The starting design was an 89-residue helical minibinder against the exodeoxyribonuclease 7 small subunit from Ruegeria pomeroyi. Every structure and outcome here was computed, and none was measured.

Target sequence: MSFEQAMKELETVVGQLERGDVALDQSIALYERGAALKKRCEDELKRAEEKVAAITLDSNGQPTGTKPVEGL

Starting binder: SSKLVDELVEKTLKIIDKVKDPDTSLEEIIKLEKEFDRVVEDAIRDIINEVEDEIIRELLLNSVKVVAYELKKVIIKIKIIKRFDLAAQ

The two are predicted to dock like this:
Amino acid sequence: MSFEQAMKELETVVGQLERGDVALDQSIALYERGAALKKRCEDELKRAEEKVAAITLDSNGQPTGTKPVEGL
Amino acid sequence: SSKLVDELVEKTLKIIDKVKDPDTSLEEIIKLEKEFDRVVEDAIRDIINEVEDEIIRELLLNSVKVVAYELKKVIIKIKIIKRFDLAAQ
């Protein structure tokens, strides 16, 4: 399941919960599905931040985040 | 140059820190998303206007695209998660 598919499905689940016109057992199922999708989205957050931080490291040219030697 | 991308990364990650704060309201997150968009647009404009070398300019613009794509996903996720948490109360 791609990130875009997970986000679309979570938006659908949230919309159904916000309207509140579903039966109790359907609401419980929607909450459980939403919680699973939420966890998947949270895992993607960590990866996105790490990828962006790596751009800064690559730009500086050092593997541990220390600055490159002058003249290089 | 690399300073333009470093500034973009710094500014956008500060916005992300605010968006991630549990006390930040959905309305405030929407305003932060607009600020994020402006910061990205400004970086693109600065690169186009200040970087003369076509090869270097393209490399920097690609870095901006990665930052914008990855961090916009974070903001969108947090908005939807906030809506889910409110709806599940």
């Amino acid at each position: 399941m791609s990130f875009e598919q997970a986000m679309k499905e979570l938006e659908t689940v949230v919309g159904q919960l916000e309207r509140g016109d579903v039966a109790l057992d359907q609401s419980i199922a929607l909450y459980e599905r939403g919680a699973a999708l939420k966890k998947r989205c949270e895992d993607e957050l960590k990866r996105a931040e790490e990828k962006v931080a790596a751009i800064t490291l690559d730009s500086n040219g050092q593997p541990t985040g220390t600055k490159p030697v002058e003249g290089l | 140059s690399s300073k333009l991308v470093d500034e973009l990364v710094e500014k956008t990650l500060k916005i992300i820190d605010k968006v991630k704060d549990p006390d930040t309201s959905l309305e405030e997150i929407i305003k932060l998303e607009k600020e994020f968009d402006r910061v990205v647009e400004d970086a693109i404009r600065d690169i186009i206007n200040e970087v003369e070398d076509e090869i270097i300019r393209e490399l920097l613009l690609n870095s901006v695209k990665v930052v914008a794509y990855e961090l916009k996903k974070v903001i969108i996720k947090i908005k939807i998660i906030k809506r889910f948490d409110l709806a599940a109360q």

The binder's third helix lay along the helical target. At one end, binder V66, V67, E70 and L71 covered target A48, K51, V52 and I55. Further along, binder K77 and I80 met a largely nonpolar surface around target M7, while F84 sat among target V14, L17, Y31, G34 and A35. Binder R83 and D85 formed salt bridges with target E18 and K38, respectively. From the first helix, V9 and L13 rested against target V52, and K20 paired with target E49.

## Mutant 1: I80F

The I80F swap was predicted to weaken binding. The isoleucine, on the third helix, had fitted against target M7, L10 and E11. A rigid aromatic ring may have been too bulky there, although the mutant could not be placed reliably enough to check.

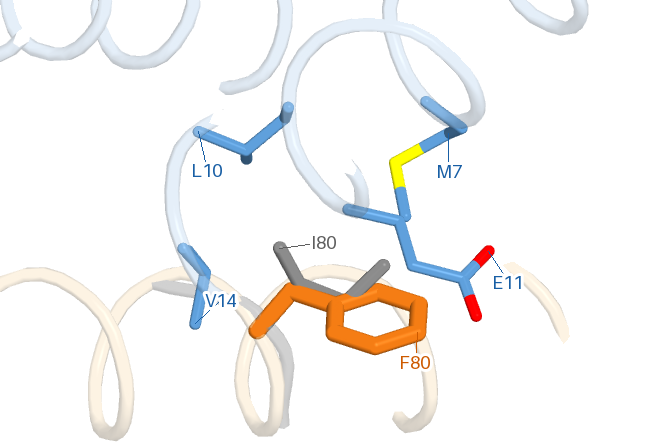
I80F beside target M7, L10, E11 and V14, with the old side chain gray, the new one orange and target residues blue. The close-ups each come from a single predicted structure, whose polar contacts are dashed; the description keeps to bonds found in a majority of the models.

## Mutant 2: V66F

V66F left predicted binding about the same and was not kept. The valine had leaned on target I55. The ring's position was uncertain, but the result suggested that a larger nonpolar group was tolerated here without benefit.

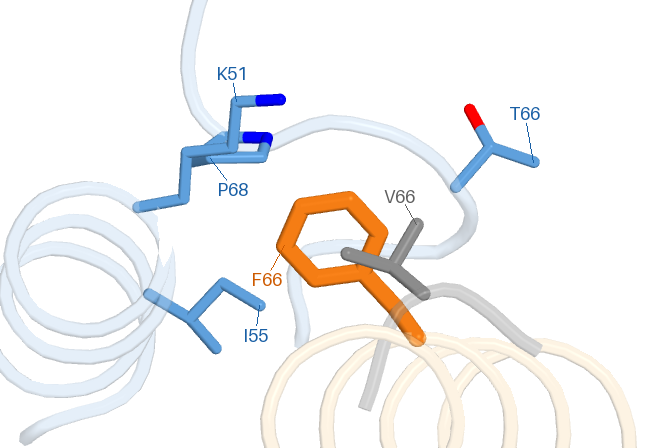
V66F with target K51, I55, T66 and P68.

## Mutant 3: R83F

R83F underperformed in silico. Arginine had done two jobs, lying against target V14 and pairing with the negative charge of target E18. Phenylalanine could offer only nonpolar contact, so losing the salt bridge was a plausible cause.

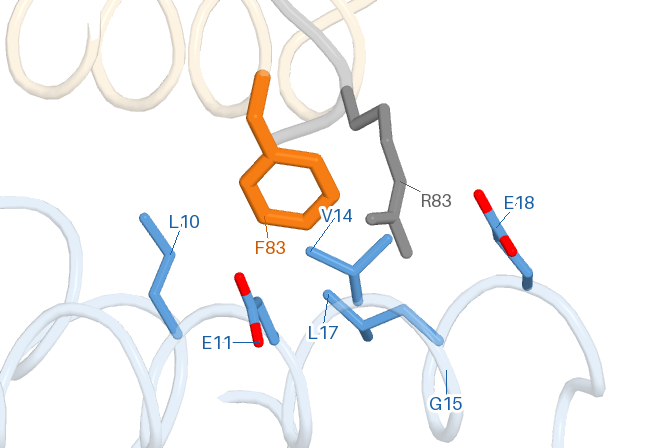
R83F near target E11, V14, L17 and E18.

## Mutant 4: E70N

With E70N, predicted binding was essentially unchanged, and the working design kept its glutamate. That residue had contacted target A48 and formed a salt bridge with target K51. Since a neutral amide did about as well, the bridge probably contributed little overall.

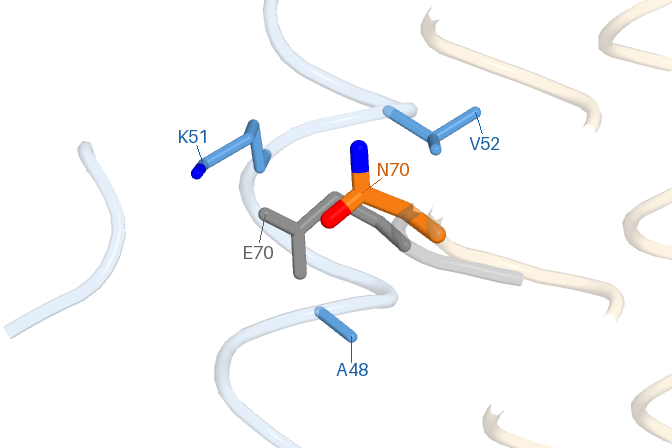
E70N alongside target A48, K51 and V52.

## Mutant 5: V5F

Predicted binding was weaker with V5F. This first-helix valine had only grazed target I55, and the mutant gave no dependable model of the complex, so the contacts left the loss unexplained.

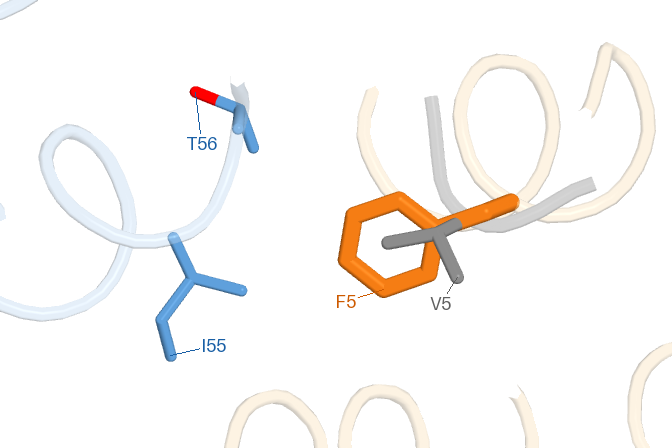
V5F next to target I55 and T56.

## Mutant 6: V9I

V9I underperformed the working design in silico. The valine had sat against target V52, helping the first helix meet the target. Isoleucine adds just one carbon, which hinted that this spot had little spare room.

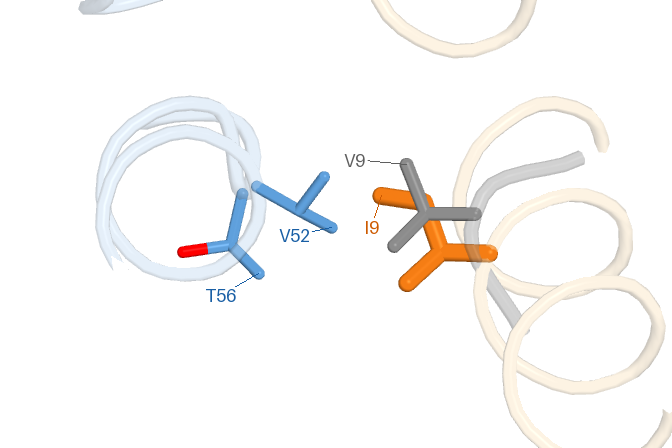
V9I with target V52 and T56.

## Mutant 7: L71M

L71M was predicted to weaken binding, so the starting sequence remained the working design. The leucine had reached target V52 from the third helix. Methionine is also nonpolar, but its flexible, unbranched chain may have filled the space less well.

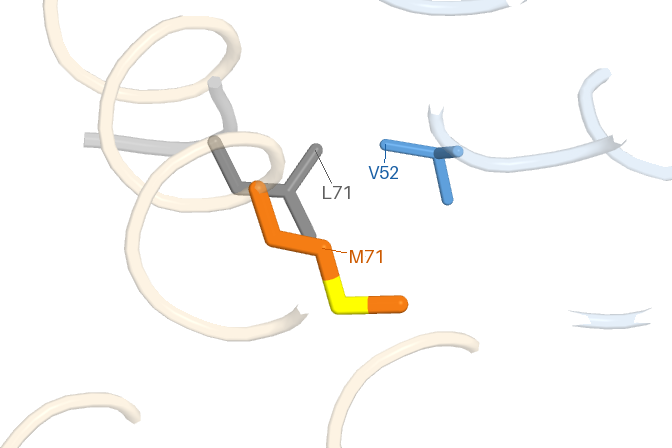
L71M beside target V52.

## Mutant 8: D6K

D6K was predicted to strengthen binding and entered the working design. On the first helix, aspartate had brushed target T56, S59 and N60, whereas lysine brushed only T56. Elsewhere, binder R83 gained a salt bridge with target E11, while binder L13 and A87 lost contact with target V52 and L17, respectively. A positive charge may have suited this acidic target, but the local contacts did not explain the gain.

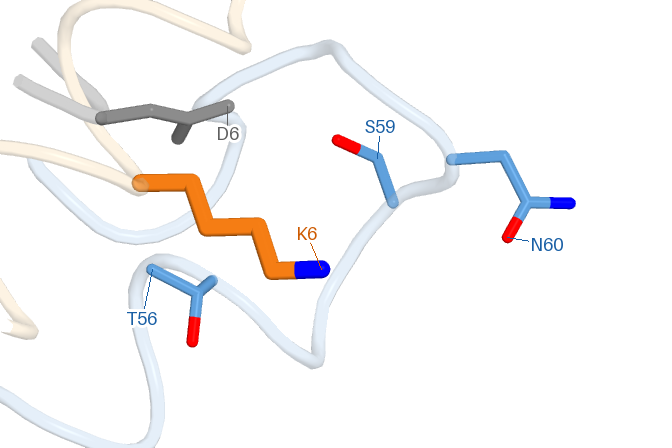
D6K near target T56, S59 and N60.

## Mutant 9: R83Q

Predicted binding was far weaker with R83Q. The arginine by now bridged to both target E11 and E18 while still touching V14. Glutamine can form hydrogen bonds but carries no charge. Together with R83F, this pointed to a need for positive charge between those glutamates.

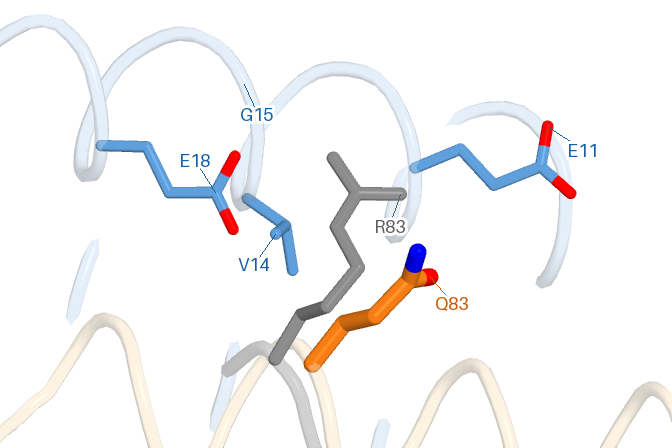
R83Q among target E11, V14, G15 and E18.

## Mutant 10: V66D

V66D underperformed in silico. The position faced target I55 and had earlier tolerated phenylalanine. Aspartate is costly to pull away from water, and a hydrocarbon neighbor offers nothing in return, so polarity seemed to matter more than size here.

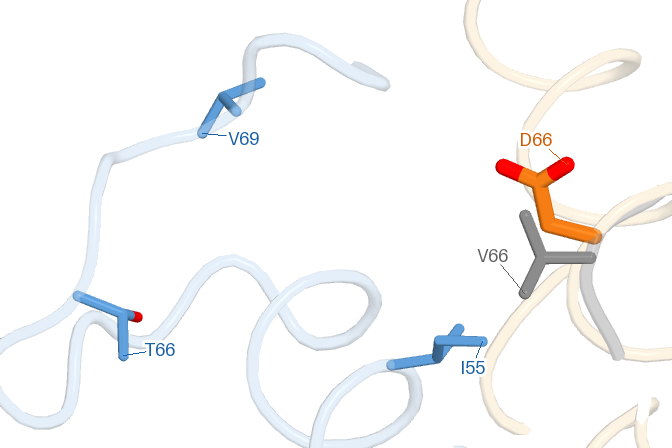
V66D with target I55, T66 and V69.

## Mutant 11: F84I

F84I was predicted to weaken binding greatly. In the working design, the ring had nestled among target L10, V14, L17, Y31, G34, A35 and K38. Isoleucine kept the nonpolar character but probably could not span such a broad pocket.

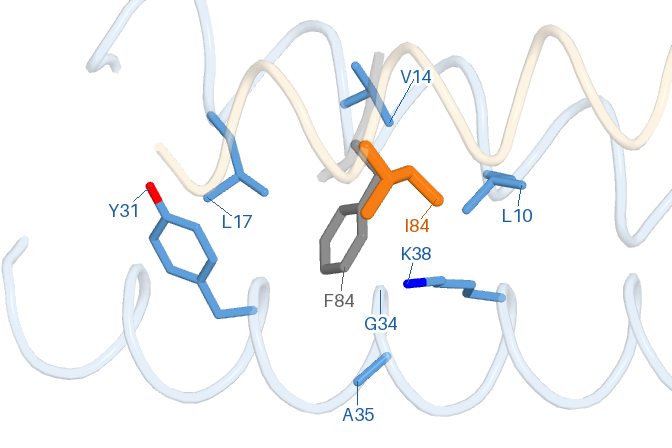
F84I surrounded by target L10, V14, L17, Y31, G34, A35 and K38.

## Mutant 12: K77L

K77L outperformed the working design by a wide margin in silico and was carried forward with D6K. The lysine had lain against target F3, M7 and L45 without a salt bridge. Leucine held those contacts and also reached target C41, as lysine had in the starting model. The likely benefit was replacing an unpaired charge with a side chain that matched this hydrophobic patch.

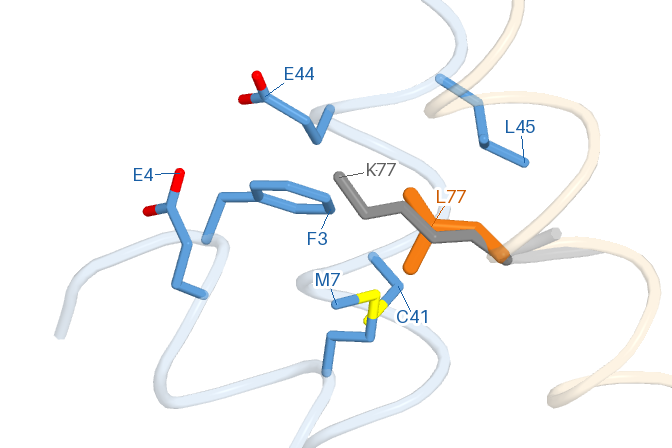
K77L among target F3, M7, C41, E44 and L45.

## Mutant 13: K73R

K73R made no clear difference to predicted binding and was set aside. This third-helix lysine had touched target F3 and formed a salt bridge with target E44. Arginine retained only the F3 contact, and binder I80 lost its contact with target M7. As at position 70, the bridge appeared dispensable.

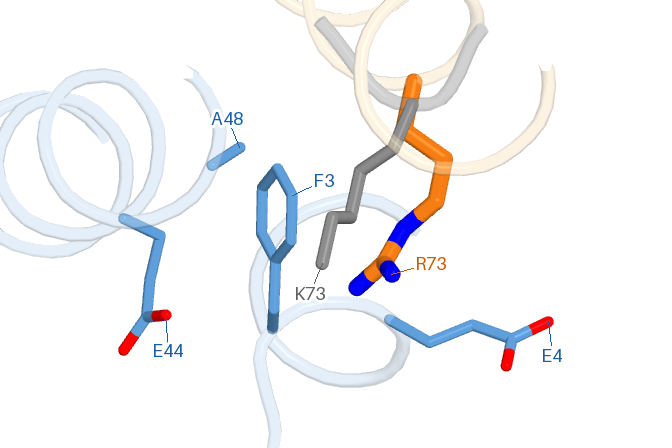
K73R near target F3, E4, E44 and A48.

## Mutant 14: E70D

E70D weakened predicted binding. Aspartate preserved the salt bridge with target K51 and no longer sat near the like charge of target E44, but it lost contact with target A48. The similarly short asparagine had been tolerated in the starting design, so lost reach alone did not account for the result.

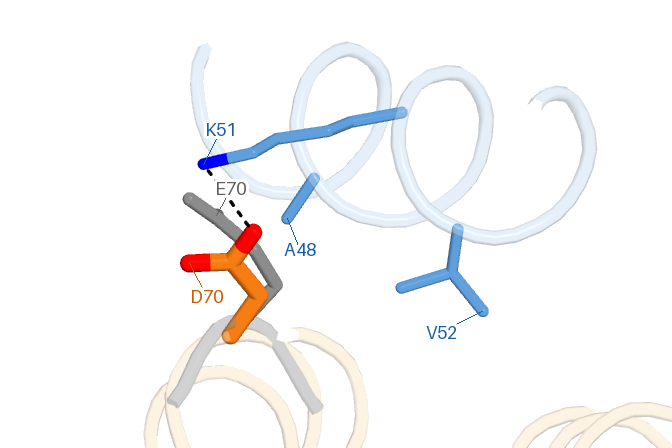
E70D alongside target A48, K51 and V52.

## Mutant 15: S63E

Predicted binding was stronger with S63E, which joined the working design. The serine, on the third helix, had skimmed target I55, while glutamate made no lasting target contact. The binder shifted, however: its V9 moved from target V52 to I55 and S59, its L13 met target T56, and its V66 left target I55. Binder D17 also ceased to sit near target E49. The gain may have come from this reseating and the easing of that repulsion.

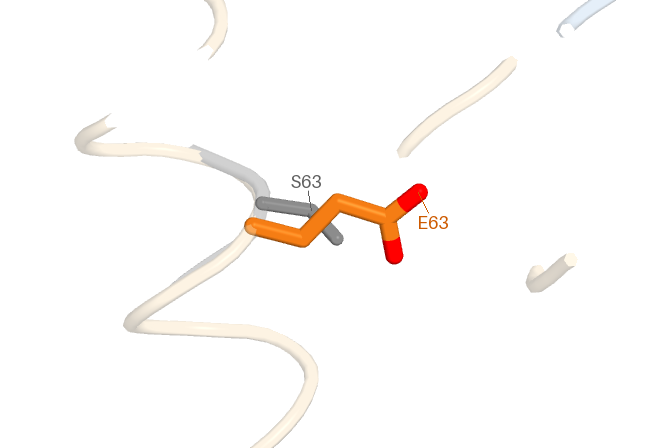
S63E with the old binder laid onto the new pose and no target residue near enough to draw.

## Mutant 16: F84Q

F84Q underperformed severely in silico. The ring had contacted target L10, V14, L17, G34, A35 and K38, a mostly nonpolar setting for a polar amide. No trustworthy placement emerged for the mutant, but the losses with both glutamine and isoleucine suggested that the pocket favored a large, flat, hydrophobic group.

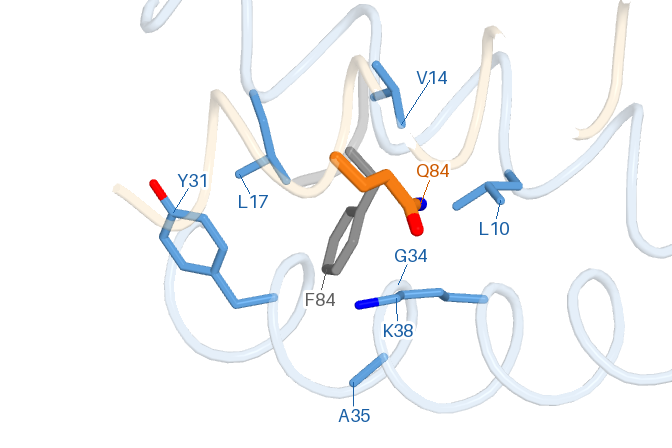
F84Q laid onto the earlier design's pose, with target L10, V14, L17, Y31, G34, A35 and K38.

## The final design and its lessons

The best design combined D6K, S63E and K77L. Its predicted binding was far stronger than the starting design's, and its interface was modelled with confidence.

Final binder: SSKLVKELVEKTLKIIDKVKDPDTSLEEIIKLEKEFDRVVEDAIRDIINEVEDEIIRELLLNEVKVVAYELKKVIILIKIIKRFDLAAQ

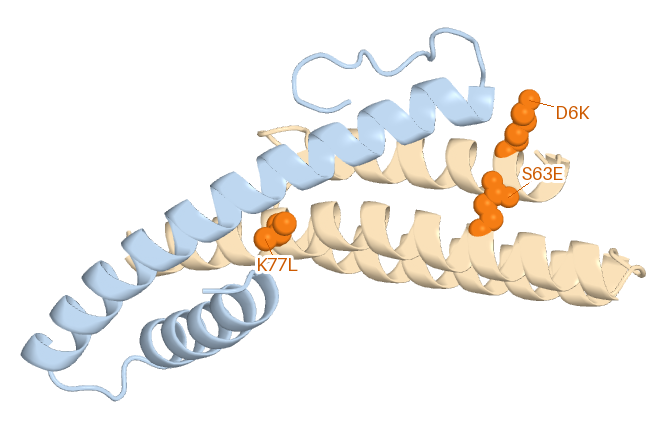
The whole final complex, with the target pale blue, the binder pale orange and the side chains changed by D6K, S63E and K77L as orange spheres.

Against this target, the predictions favored a hydrophobic stripe along the binder's third helix: leucine at 77 against target F3, M7, C41 and L45, isoleucine at 80 against target M7 and L10, and phenylalanine at 84 in the pocket around target V14, L17 and A35. Beside that stripe, they favored arginine at 83, near target E11 and E18. Binder V74, I81 and the salt bridges from K20 and D85 also persisted, though no swap tested them.

At the edges, the predictions preferred lysine at binder position 6 and glutamate at 63, probably for indirect reasons, and showed little need for the salt bridges from 70 and 73. They argued against extra bulk at 5, 9 or 80, methionine at 71, and aspartate at 66 or 70. Most strongly, they argued against removing the charge at 83 or the aromatic ring at 84.